The target was an RNA methyltransferase from Amnibacterium.

Target sequence: MADDPELAERVRALLRAVPDVVERRMFGSLGFLVGGVLRVGVGRHADHVMLARVPRSAEAAALVEPGVGRAIMRGRPVRGWLFLQDEAVASDDALARRVRLALDAEA

Starting minibinder: MSENFDDFDLNDEETLEKILDFIIRSKGDAVYILLQWGYYFLMEKIEEALKNGADPERVEEVKRRLDEAFDKAEELHRKYLEEKRKKKQ

This is the structural model for those sequences.
Amino acid sequence: MADDPELAERVRALLRAVPDVVERRMFGSLGFLVGGVLRVGVGRHADHVMLARVPRSAEAAALVEPGVGRAIMRGRPVRGWLFLQDEAVASDDALARRVRLALDAEA
Amino acid sequence: MSENFDDFDLNDEETLEKILDFIIRSKGDAVYILLQWGYYFLMEKIEEALKNGADPERVEEVKRRLDEAFDKAEELHRKYLEEKRKKKQ
Repeated sequence: MADDPELAERVRALLRAVPDVVERRMFGSLGFLVGGVLRVGVGRHADHVMLARVPRSAEAAALVEPGVGRAIMRGRPVRGWLFLQDEAVASDDALARRVRLALDAEA
Repeated sequence: MSENFDDFDLNDEETLEKILDFIIRSKGDAVYILLQWGYYFLMEKIEEALKNGADPERVEEVKRRLDEAFDKAEELHRKYLEEKRKKKQ
């Protein structure tokens, strides 16, 4: 387990046409790597269900959206990454937006 | 093959050593980020064990060893990023 199988499948579907996608499991998380670069992580950790890369130009705007938080890893904020709660990925349109931004983010 | 230790047992020293070694030896940006996010998973498992009656002294020992392994992984990742910047310049 460790991932949300339904959410993982929704992400997988959005990446169907994207080349070079590799999935990697690690300690309750499922990572989606594109061209060797991690773009999205799925897994329930406290109140977050998804980790997504975000372009620098879009980060501040994303952080004011409901259910979107700055990634904090072992007590330190990590720029360029978002922690996403259920409400931030509830609709298909919202999830597609998160994935599109993650794909567009700086490598 | 995935490095999935979801059924981690606090009293299984052999498995714990494998987890600690995996954490320290993990490299690359993608692995590092997933590993750091997986820290929450490992800490949740330890909290569950404590609530279910695990020895508090053993719990604290395991938390300390995991934190030390993650600290080392962070140091190695910082060096990895420094090397990448030098090669790009």

All structures and binding outcomes described here were computed, not measured.

Round 1 mutated the binder from Y to L at position 40, F to H at position 41 and E to K at position 44, all in helix 2. Y40 had touched target H45, I72 and F83, F41 had rested on target F27 and G28, and E44 had hydrogen-bonded to the target's A46 backbone. Against the starting design, the mutant was predicted to be better, and it became the running best. L40 kept target H45, H41 added a hydrogen bond to the target's F27 backbone, and K44 grazed target R44. No single mutation could be credited.

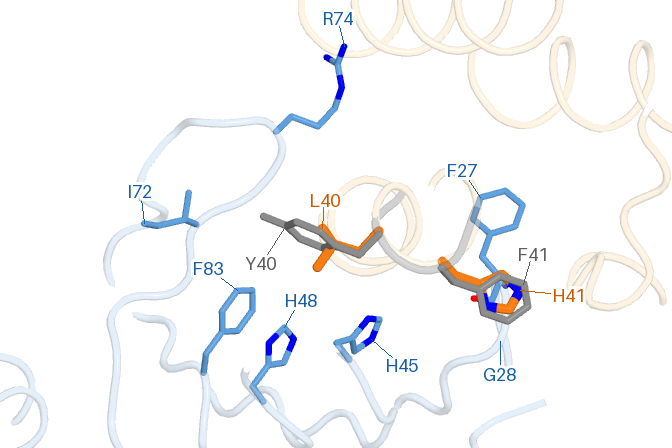
Y to L at position 40 and F to H at position 41, with old side chains gray, new ones orange and target residues, including F27, G28 and H45, blue. The close-ups each come from a single predicted structure, whose polar contacts are dashed; the text counts only contacts that most of the models share.

Round 2 changed W to Y at position 37, where helix 2 filled a target pocket including S29, G41, V42, L51, M73 and F83 and hydrogen-bonded to target H45 and H48. Predicted association was strongly disfavored relative to the running best. Tyrosine bonded to the target's G43 backbone but lost both histidine bonds and much of the packing, suggesting that its single ring was too small.

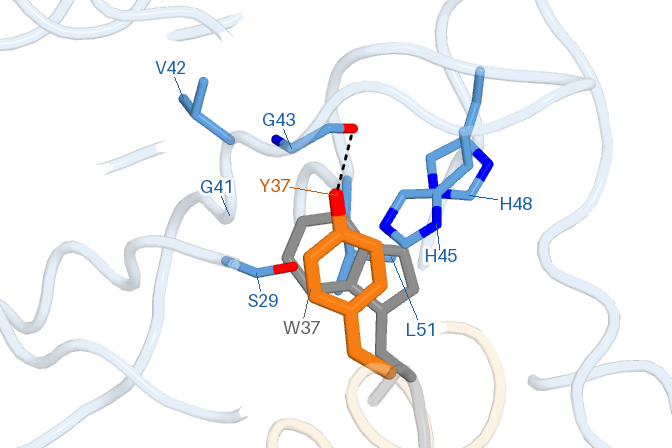
W to Y at position 37, among target S29, G43, H45, H48 and L51.

Round 3 combined V to A at position 31, Y to G at position 39 and E to D at position 74. V31 had brushed target R24 and M26, while Y39 and helix 3's E74 had held target R74 by packing and a salt bridge, respectively. With these mutations in place, predicted binding fell. D74 paired with target R74 and R76, but A31 and G39 offered almost no contact. Lost packing, or glycine loosening helix 2, may have contributed.

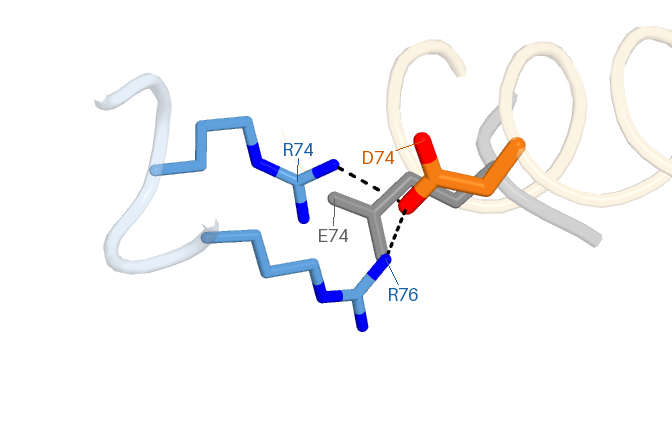
E to D at position 74, beside target R74 and R76.

Round 4 changed E to Y at position 74, again replacing a salt-bridge partner of target R74. Owing to this mutation, the modelled complex weakened greatly. No reliable bound structure emerged, so the importance of the lost negative charge could only be inferred.

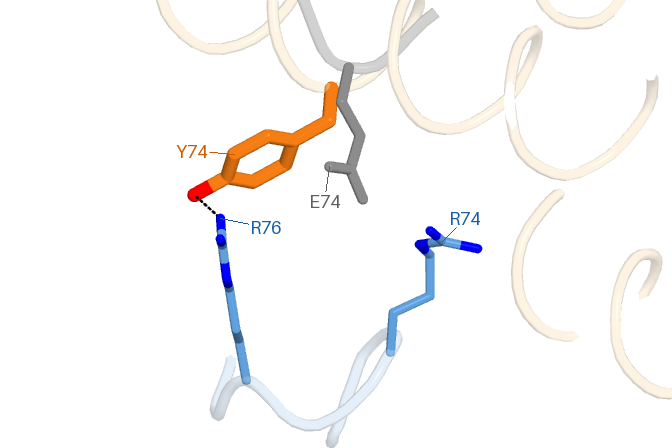
E to Y at position 74, with target R74 and R76.

Round 5 built a variant from the running best with A to F at position 30, where helix 2 met target L33. It was predicted to be much the weaker binder. F30 reached target R24 as well, but binder W37 lost its hold on target H48 and M73. The bulky ring probably disturbed the seating of the helix.

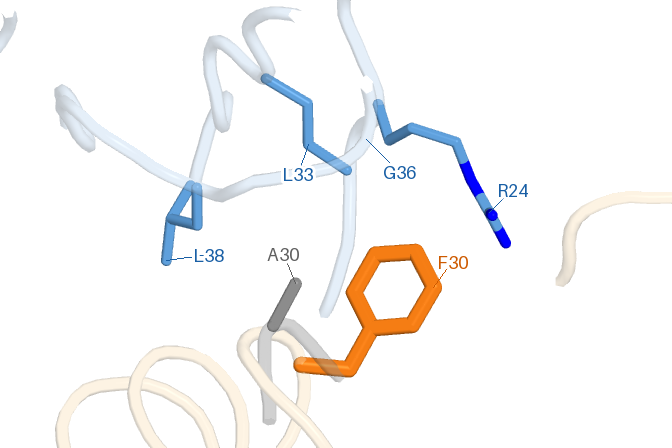
A to F at position 30, near target R24, L33 and L38.

Round 6 introduced L to W at position 40, D to F at position 67 and E to P at position 74. L40 had touched target H45, and both helix 3 acids had paired with target R74. The predicted verdict was a severely impaired binder. Its placement was too uncertain to show why, though lost charges, crowding and a helix-breaking proline were all plausible causes.

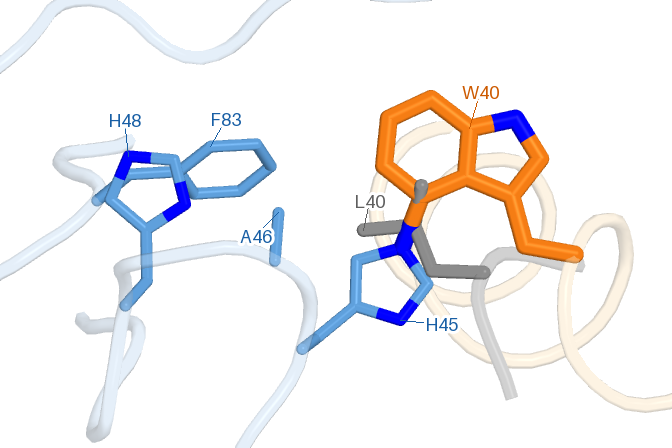
L to W at position 40, with target H45, H48 and F83.

Round 7 paired F to D at position 22, in helix 1, with H to I at position 41. F22 had covered target M26 and F27, and H41 had engaged target F27 and G28. Against the running best, the prediction was far worse. The binder shifted, leaving D22 scarcely touching target F27 and I41 resting only on target G28. Removing both rings probably undermined the grip on this loop.

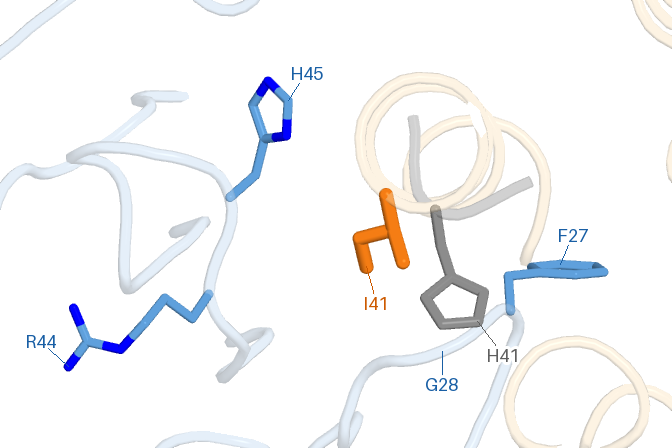
H to I at position 41, near target F27 and G28.

Round 8 changed V to E at position 31, a helix 2 site in only faint contact with target R24 and M26. For this binder, predicted association was favored over the running best, and the mutation was kept. E31 lay against both residues and formed a salt bridge with target R24. Glutamate apparently supplied the reach and complementary charge that valine lacked.

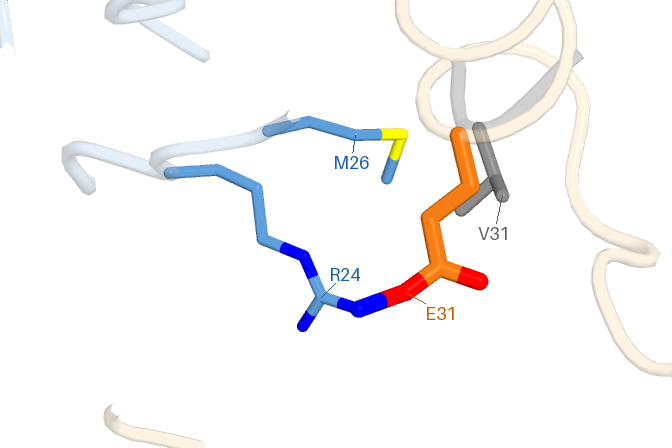
V to E at position 31, beside target R24 and M26.

Round 9 made three mutations: I to V at position 33, L to F at position 40 and K to E at position 44. I33 had packed against target L38, M73 and W81, L40 had met target H45, and K44 had skimmed target R44. With these in place, computed binding dropped. F40 made broader contact and E44 hydrogen-bonded to target H45, but V33 lost target M73, and binder A30 and L34 lost target L38. Gains at one end of helix 2 may have been outweighed by losses at the other.

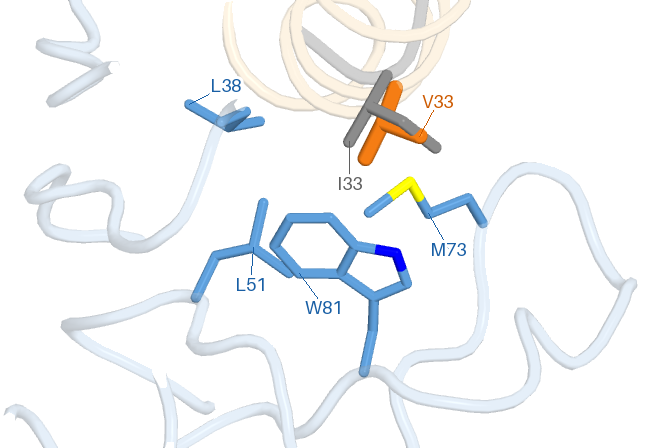
I to V at position 33, among target L38, M73 and W81.

Round 10 combined E to Y at position 31, I to S at position 33 and W to Y at position 37. The old residues had provided, respectively, the salt bridge to target R24, packing around target W81 and the filling of the pocket. Owing to these mutations, the predicted complex weakened sharply. No dependable arrangement was found, although Y37 alone had already been costly.

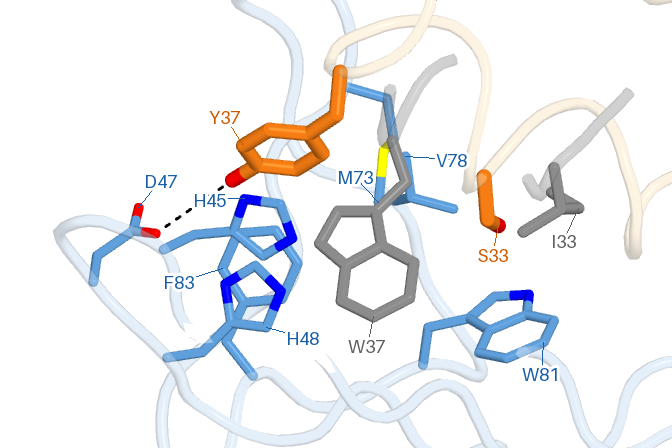
I to S at position 33 and W to Y at position 37, with target H45, H48, M73 and W81.

Round 11 gave the running best L to A at position 34 and W to L at position 37. L34 had touched target R24, M26, G31 and L38, one helical turn from the pocket-filling W37. This variant was expected to be a far weaker binder. A34 touched only target M26 and F27, and L37 only target L51. Both remained hydrophobic but probably lacked the necessary volume.

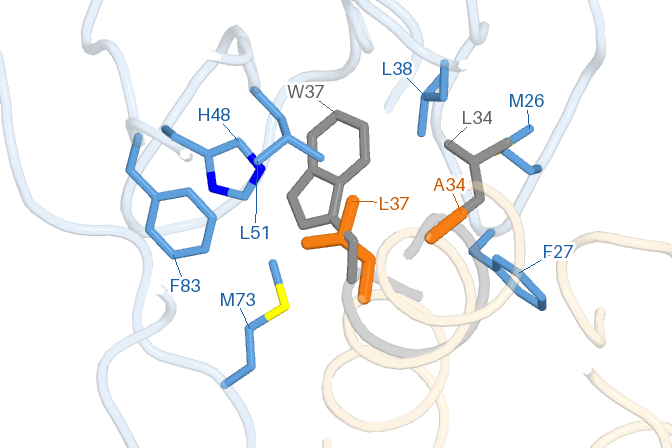
L to A at position 34 and W to L at position 37, near target M26, L38 and L51.

Round 12 joined W to Y at position 37, in the pocket, with H to G at position 41, whose ring had lain on target F27 and G28. The computed verdict was a greatly impaired binder. Y37 hydrogen-bonded to target G43 and H48 but missed target M73 and F83, and the new glycine made only glancing contact. Two neighboring sites were probably left underfilled.

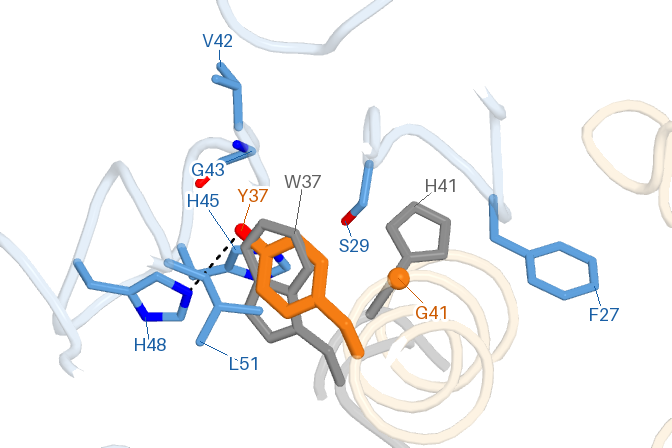
W to Y at position 37 and H to G at position 41, with target F27, G43 and H48.

Round 13 introduced L to M at position 40, F to M at position 70 and E to D at position 74. L40 had touched target H45, while in helix 3 F70 had packed against target R74 and E74 had paired with target R74 and R76. Compared with the running best, the mutant was predicted to be worse. Yet those contacts survived, and M40 added target M73 and F83. Local contacts did not explain the result, though some packing on target M26, F27 and L38 disappeared elsewhere.

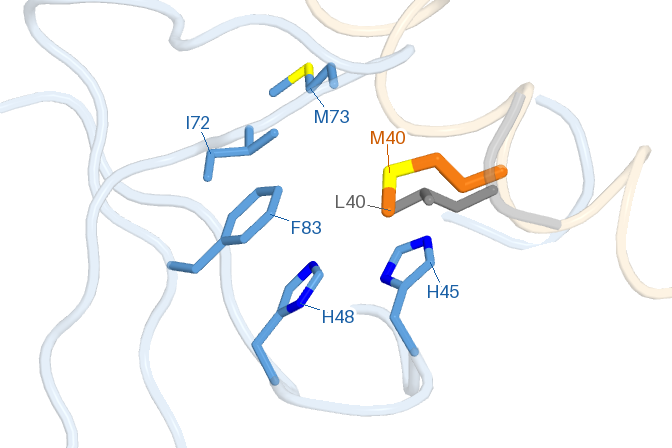
L to M at position 40, near target H45, M73 and F83.

Round 14 changed L to E at position 35 and H to F at position 41. Both helix 2 residues had touched target F27, with H41 also bonding to its backbone. Modelled association was favored over the running best, so both mutations were carried forward. E35 only brushed target M26 and F27, while F41 covered target F27 and G28 without the hydrogen bond. That bond seemed dispensable, but the contacts did not reveal which mutation helped.

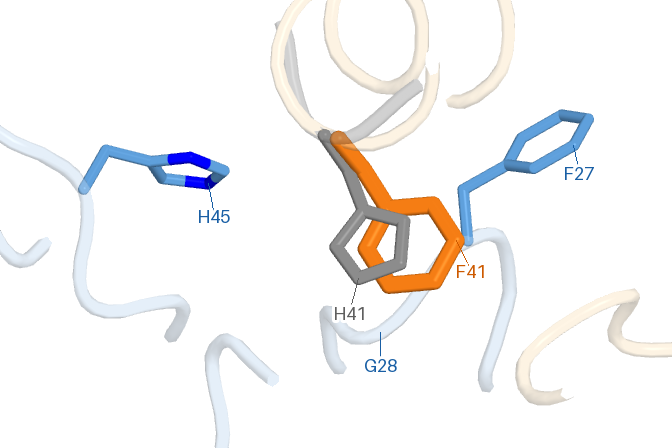
H to F at position 41, beside target F27, G28 and H45.

Round 15 combined W to Y at position 37, Y to W at position 39 and F to N at position 41. The old residues had engaged the pocket, target R74 and the target's F27 loop, respectively. With these mutations in place, predicted binding fell steeply. Y37 retained much of the pocket but not the bond to target H45, W39 kept target R74, and N41 traded packing for a bond to the target's F27 backbone. Smaller side chains at positions 37 and 41 were plausible causes.

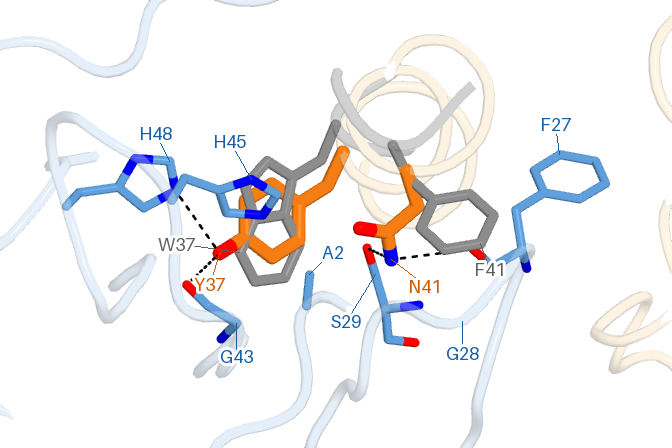
W to Y at position 37 and F to N at position 41, with target F27, G43, H45 and H48.

Round 16 introduced E to Y at position 31, E to F at position 35 and F to H at position 41. E31 had paired with target R24, E35 had grazed target M26 and F27, and F41 had covered target F27 and G28. Owing to these mutations, the computed complex weakened greatly. F35 gained packing and H41 regained its hydrogen bond, but Y31 exchanged the salt bridge for a hydrogen bond, and binder E3 and N4 lost their contacts. These losses may have outweighed the gains.

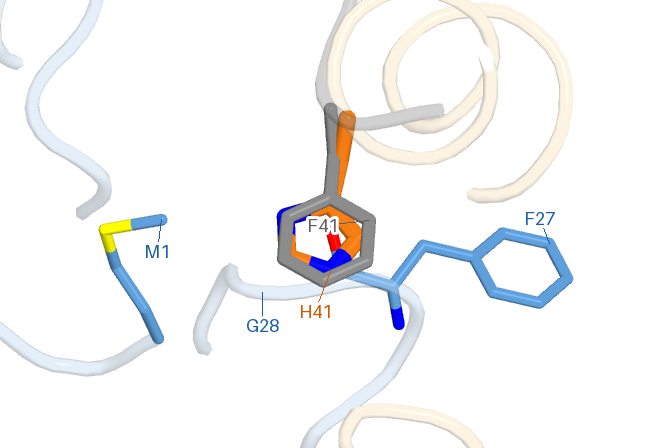
F to H at position 41, near target F27 and G28.

The best design overall came from round 14 and was predicted to bind far better than the start, with a confidently modelled interface. It carried V to E at position 31, L to E at position 35, Y to L at position 40 and E to K at position 44, with the original F41 restored.

Final sequence: MSENFDDFDLNDEETLEKILDFIIRSKGDAEYILEQWGYLFLMKKIEEALKNGADPERVEEVKRRLDEAFDKAEELHRKYLEEKRKKKQ

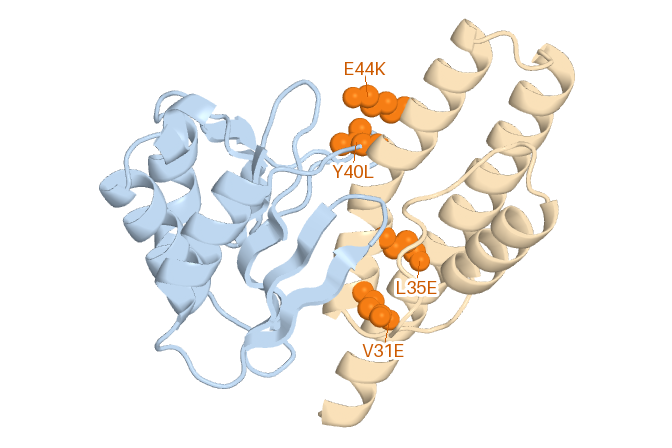
The whole final complex, with the target pale blue, the binder pale orange and side chains that differ from the start as orange spheres.

For this target, the predictions favored a binder anchored by helix 2, with W37 filling the pocket around target H45, H48, L51 and F83. They preferred a small residue at position 30 and glutamate at position 31, facing target R24. Combined mutations suggested, less firmly, keeping binder I33, L34 and L40 for hydrophobic packing, and rings at positions 22 and 41 against target M26 through G28. Around target R74, the favored arrangement was aromatic packing from binder Y39 and F70 with negative charge from binder D67, D71 and E74. The predictions argued against shrinking W37, putting a bulky ring at position 30 or removing the acid at position 74, and extra contacts alone did not guarantee a better design.